The binder covered a surface of a WYL domain-containing protein from Burkholderiales formed by the target's N-terminal helix, the strand near its C-terminus and a few neighboring residues.

Target sequence: MKTEITEAISQMVTIELRYSGYIRTVEPHAYGRDKSGEEILRCFQVSGGSESGEVTGWKLLKVADAYAIQRTKTKFSPRPEYRRNDRAMQFMFCQL

Starting binder, a 79-residue minibinder: QLVEEIEREFQEFLQFYQREIQQAEQQLQQVQQAGGAGSGQNRAERRSLEERLRLLKRQMRELKDDFRRYIRQYRRQQQ

In silico complex, binder last:
Amino acid sequence: MKTEITEAISQMVTIELRYSGYIRTVEPHAYGRDKSGEEILRCFQVSGGSESGEVTGWKLLKVADAYAIQRTKTKFSPRPEYRRNDRAMQFMFCQL
Amino acid sequence: QLVEEIEREFQEFLQFYQREIQQAEQQLQQVQQAGGAGSGQNRAERRSLEERLRLLKRQMRELKDDFRRYIRQYRRQQQ
């Protein structure tokens, strides 16, 4: 269990993390396992970099590739386009 | 094996939710017992704790439902 992710979702605070060589700040919305057994995080990136060059928007991150995961003190509300019960998740650990 | 990991993870997340709910309930009780001082501020704090508690309870219920669904699917694949 990645306690920082679960606490961030339950407290509705952003996460700062390193992913694919970039520092990112994201709004975590759902955390679970996909069909292949990978832990995944559905989040909205609010700042930082990405491989695609899109620095803002919805992301589905592999938790195994995320490092230096830390909650921030910045609160957020669920995005209005967020859809619960993400079909990417075979088993849902935590969601908004 | 994946099913064993899911079973272990279920217990870990269940314990996380149980602890968080217990802590939120204790904080809510403390705010309610102190309720004479600064009534507007105490109401805002109480409401925030109630919202958090509502979210945690929903998340725990969903975890349990999702685990039952996963185990049911796993058993069908073993037949």

The binder's first helix set F13 and F16 against target M1 and T6, while E5 and E9 formed salt bridges with target R33. Its second helix ran from target S10 to target F91. Every structure here, and every gain, loss or tie, was a computational estimate rather than a measurement. Swaps always refer to the binder, and each design was built on the running best and compared with it.

With Q59N made, recognition of the target was predicted to improve. On the second helix, Q59 had hydrogen-bonded to target S10 and the backbone of target Q95. Asparagine, one carbon shorter, gave up S10, kept the backbone bond and settled against target C94. The shorter amide may have let the helix sit closer, since L55 also reached target M12, although E5 lost its salt bridge. Q59N was carried forward.

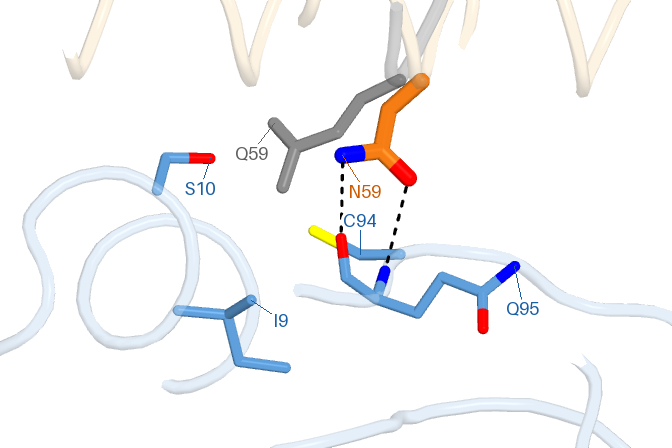
Q59N beside target I9, S10, C94 and Q95, with the old side chain gray, the new one orange and target residues blue. Throughout, dashed lines are the polar contacts of just the one model drawn; the discussion ignores those that don't recur across predictions.

When R52E+E62D was introduced, the modelled complex was far weaker. R52, on the second helix, had rested on target S10 and Q11, which glutamate only grazed. D62 kept the salt bridge that E62 had made with target R84. Holding that bridge with a shorter side chain may have been costly, but this design alone could not separate the swaps.

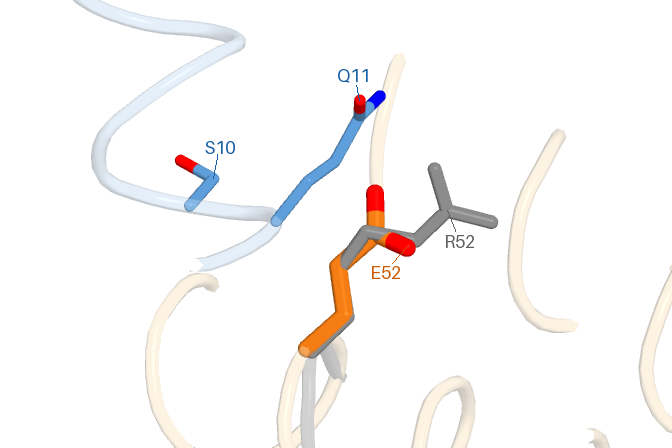
R52E beside target S10 and Q11.

Predicted binding after E12I+E51D was much weaker. On the first helix, isoleucine lay against target M1, which E12 had hardly reached. On the second, E51 had leaned on target M12, whereas the shorter aspartate found no stable partner. F16 also left target M1 and T3, and L55 left target M12. The new hydrophobic contact thus came with losses among established ones, and neither swap could be blamed individually.

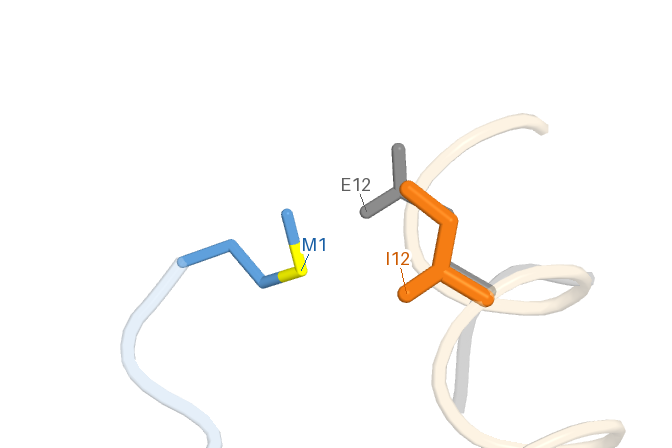
E12I beside target M1.

With R52E included on its own, the binder was expected to track the running best closely. Glutamate still touched target Q11, though no longer S10. Reversing the charge at so little cost suggested that these neutral target residues had no need of an arginine. It also pointed to E62D, alone or in combination, as the problem in the earlier pair. R52 was retained.

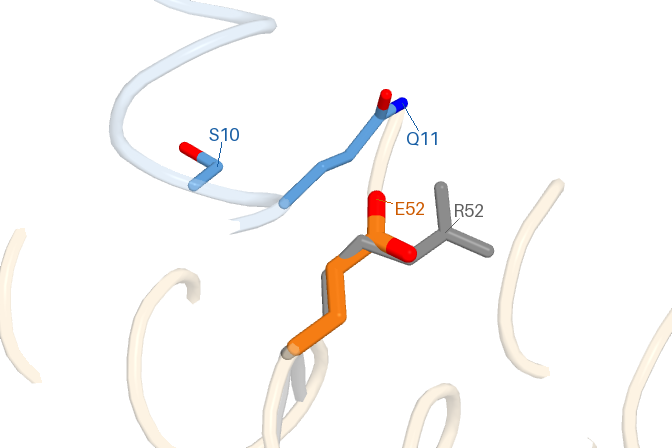
R52E, as a single swap, beside target S10 and Q11.

Once F13V+L56E was made, predicted recognition deteriorated sharply. F13 had extended from the first helix to target M1, Y31 and F93, and the much smaller valine reached only M1 and F93. Glutamate stayed against target S10, as L56 had, but neighboring L55 slipped off target S10 and M12. Both swaps removed hydrophobic bulk from the interface, so either could have contributed.

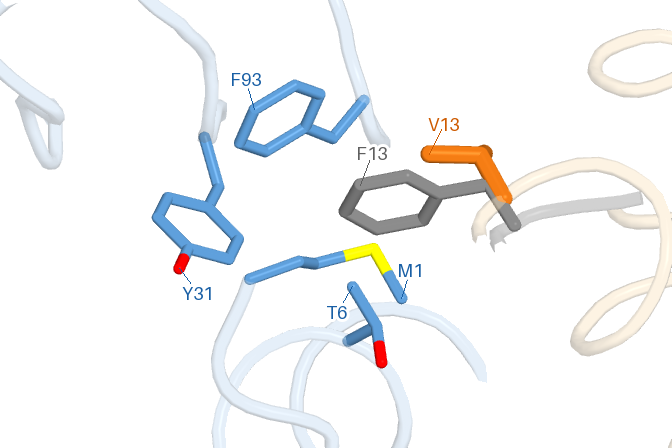
F13V beside target M1, T6, Y31 and F93.

When F13I was introduced, the complex was computed to be weaker. Like valine, isoleucine kept target M1 and F93 and lost Y31, while Y70 came away from target F91. Both aliphatic residues branch at the beta carbon, which crowds a helical backbone and restricts where the side chain can point. Being hydrophobic was apparently not sufficient here.

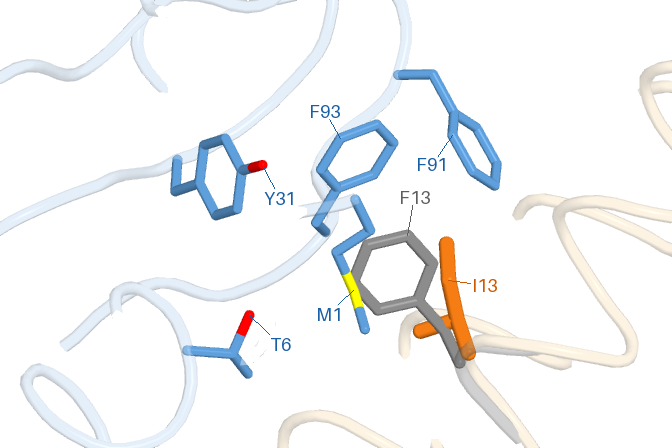
F13I beside target M1, T6, Y31, F91 and F93.

Binding after L56F was predicted to be far weaker. Phenylalanine lay on target S10 just as leucine had, but nearby R52 lost target Q11, L55 lost target M12 and, on the other helix, F16 lost target T3. The larger, rigid ring may have propped the binder away from the target's helix.

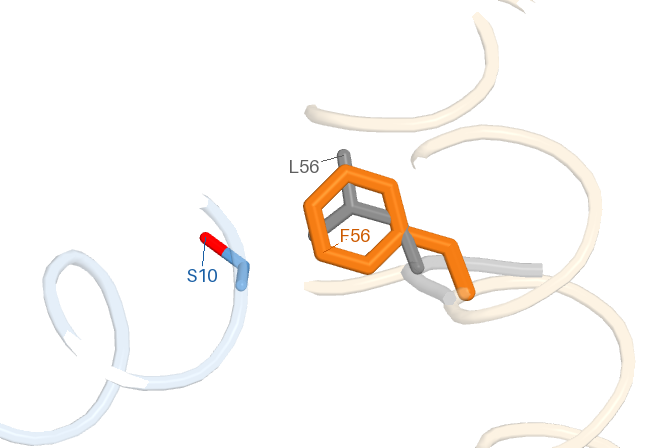
L56F beside target S10.

Carrying N59V, the binder was expected to underperform the running best by a wide margin. No reliable bound arrangement emerged, so there were no new contacts to inspect. N59 had touched target C94 and hydrogen-bonded to the backbone of target Q95. Valine's side chain cannot form that bond, and placing it against an unpaired backbone group was probably unfavorable.

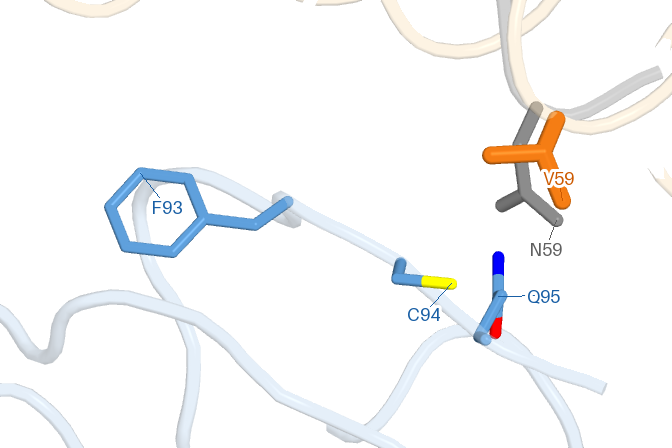
N59V beside target F93, C94 and Q95.

With R52Y made, modelled recognition continued essentially unaltered. Tyrosine covered target S10 and Q11 as arginine had. Elsewhere, L63 and D66 gained contact with target F91 while Y70 lost it, and L55 left target M12. Position 52 had now accommodated both an acid and an aromatic ring, as a partly exposed site might. The running best stayed unchanged.

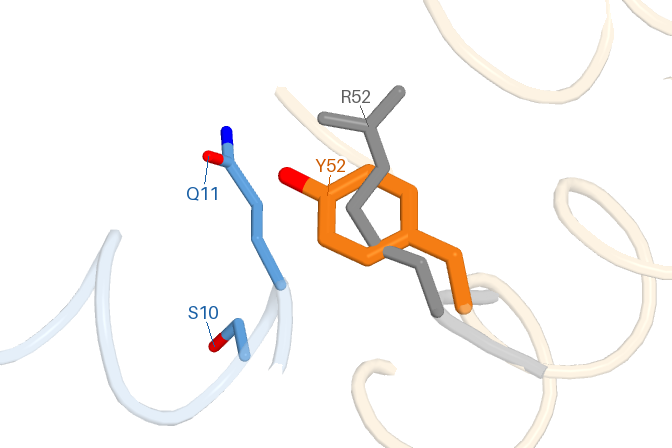
R52Y beside target S10 and Q11.

When E9W+R52N was introduced, the predicted complex was weaker. E9 had touched target F93 and formed a salt bridge with target R33, despite lying near the like-charged target E39. Tryptophan lay on target F91 and F93 but gave up the bridge, and N52 merely brushed target S10, Q11 and K75. Given the earlier tolerance at 52, the lost charge pair was the likelier cause, though it was not tested separately.

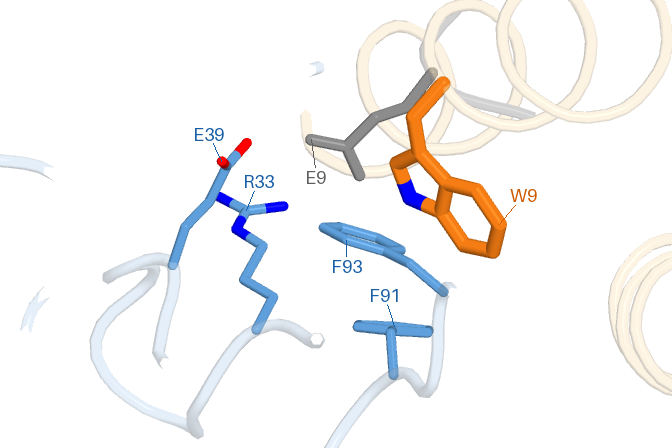
E9W beside target R33, E39, F91 and F93.

Computed binding after F16R+N59Y was far weaker, and the binder could not be placed with confidence. F16 had spread across target M1, T3, T6 and E7. Arginine might in principle pair with E7, but it lacks the ring's broad nonpolar face. Tyrosine, meanwhile, put a large ring where a small amide had met the target's backbone. Either change could have disrupted the fit.

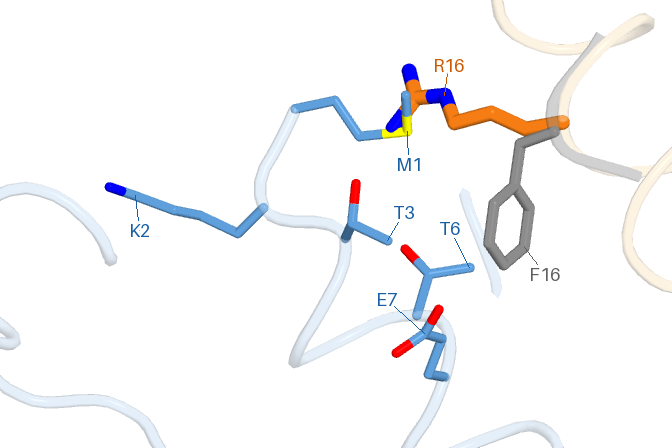
F16R beside target M1, K2, T3, T6 and E7, with the variant laid onto the earlier design's pose.

With L55N included, the binder was predicted to fall well behind the running best. L55 had nestled among target S10, M12 and L96, spanning the N-terminal region and the C-terminus. Asparagine held no lasting contact with the target, and nearby R52 and L56 lost contacts too. A polar amide seemed a poor match for the methionine and leucine lining this site.

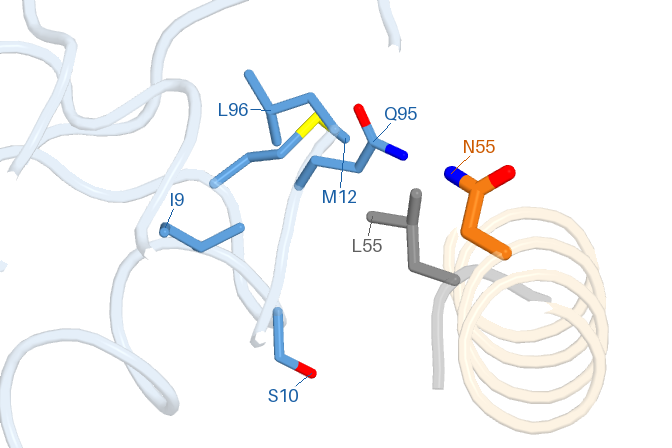
L55N beside target I9, S10, M12, Q95 and L96.

Once E20P was made, recognition was predicted to deteriorate severely, with no dependable model of the complex. E20 had sat near target E7, so removing its charge could have relieved repulsion. Proline, however, lacks the backbone hydrogen that a helix needs and tends to kink it. The result probably reflected damage to the first helix and said little about the charge.

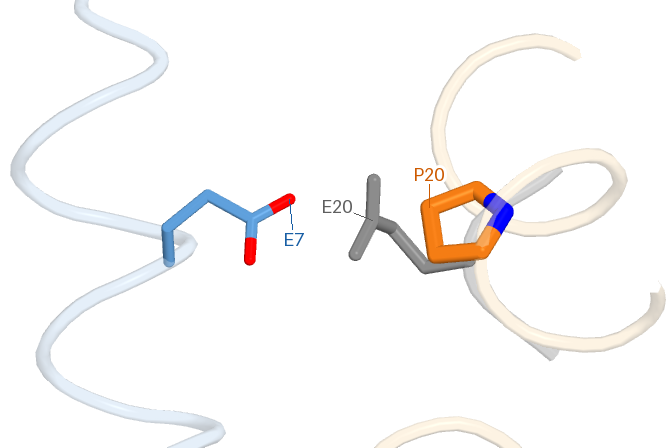
E20P beside target E7.

When F13Q was introduced, the modelled complex was much weaker and had no well-defined arrangement. Glutamine suits a helix, but it brought a polar amide to the spot where phenylalanine had met target M1, Y31 and F93. This largely hydrophobic patch probably offered little to replace the amide's hydrogen bonds with water.

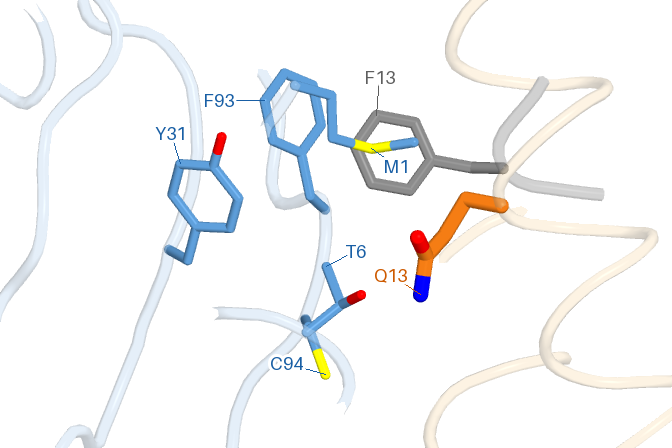
F13Q beside target M1, T6, Y31, F93 and C94.

Binding after S48I+R52H was computed to be far weaker. S48, on the second helix, had hydrogen-bonded to target K75, whereas isoleucine had no consistent contact. Histidine stayed on target S10 and Q11 and added a bond to the S10 backbone, but L55 and L56 both lost contacts. Losing the serine hydroxyl was a plausible cause, although histidine's effect was never isolated.

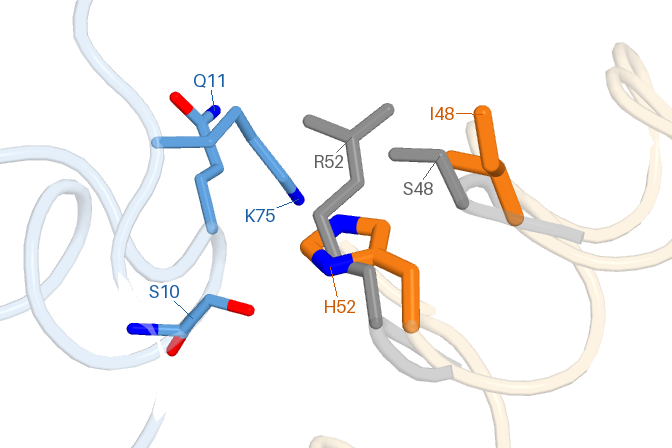
S48I+R52H beside target S10, Q11 and K75.

Carrying L56Q, the binder was expected to trail the running best badly. Glutamine replaced leucine's nonpolar contact with a hydrogen bond to target S10, and E20 gained one to the same serine. However, L55 left target S10, R52 left target Q11 and F16 left target T3. Together with the phenylalanine and glutamate variants, this suggested that leucine's size and nonpolar shape helped seat its neighbors, which extra hydrogen bonds could not make up for.

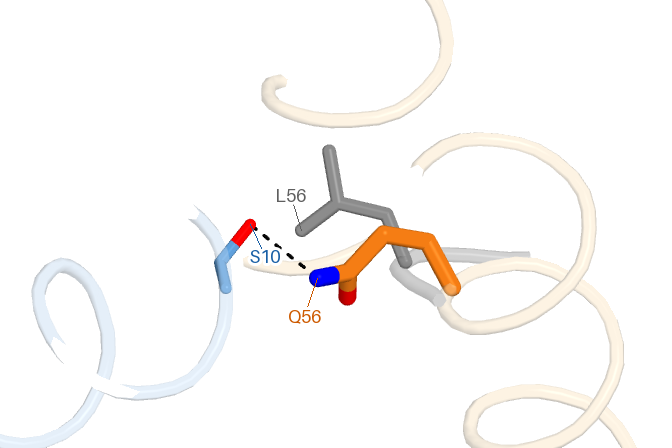
L56Q beside target S10.

With F13L+D66N made, predicted recognition improved. Leucine kept target M1 and F93 and lost Y31, just as isoleucine had, so those contacts did not explain the difference. Its branch lies farther from the backbone, which may have suited the helix better. D66 had only skimmed target M92, while neutral N66 lay against target F91, perhaps more comfortably than a charged group could. L2 also regained target G37, and E5 its salt bridge with target R33. Neither swap could take the credit alone, and both were carried forward.

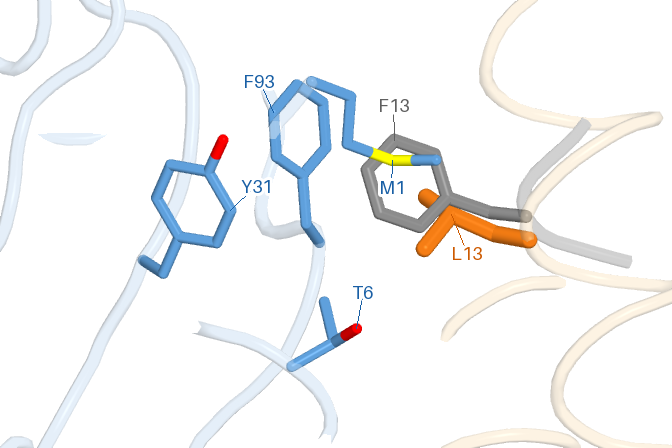
F13L beside target M1, T6, Y31 and F93.

When E5D+L55K was introduced, the complex was predicted to be weaker than the new running best. The shorter aspartate scarcely reached target R33, losing the salt bridge. Lysine only brushed target M12, where leucine had contacted target S10, M12 and L96. Y17 and E62 also lost hydrogen bonds to the target's strand. The result agreed with a preference for leucine at 55, but the shortened acid may have shared the blame.

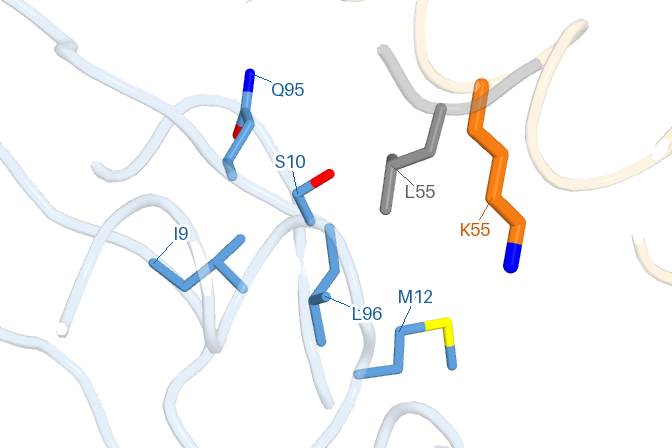
L55K beside target I9, S10, M12, Q95 and L96.

The best design overall carried F13L+Q59N+D66N. It was predicted to bind far better than the starting binder, and its interface was modelled with confidence.

Final binder: QLVEEIEREFQELLQFYQREIQQAEQQLQQVQQAGGAGSGQNRAERRSLEERLRLLKRNMRELKDNFRRYIRQYRRQQQ

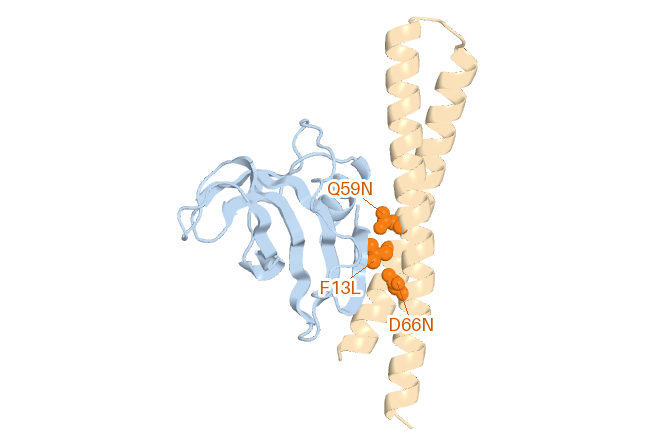
The whole final complex, with the target pale blue, the binder pale orange and the side chains that differ from the start as orange spheres.

For this target, the predictions favored hydrophobic side chains of the right shape on both binder helices: L13 against target M1 and F93, L55 among target S10, M12 and L96, and L56 beside it. At 59 they favored a small amide able to bond to the backbone of target Q95. Other preferences rested on paired swaps and were less certain: a ring at 16 over the target's N-terminal helix, a neutral amide at 66 against target F91, glutamates at 5 and 9 for target R33 and at 62 for target R84, and S48 and E51 near target K75 and M12. Position 52 was the most forgiving of those tested.

The predictions disfavored polar residues at 13, 55 and 56, beta-branched ones at 13 and 59, a bulky ring at 56 and proline within the first helix. Designs that shortened an interface glutamate to aspartate also fared worse, though always alongside another swap. Above all, the predictions favored preserving the surrounding fit over adding a contact at its expense.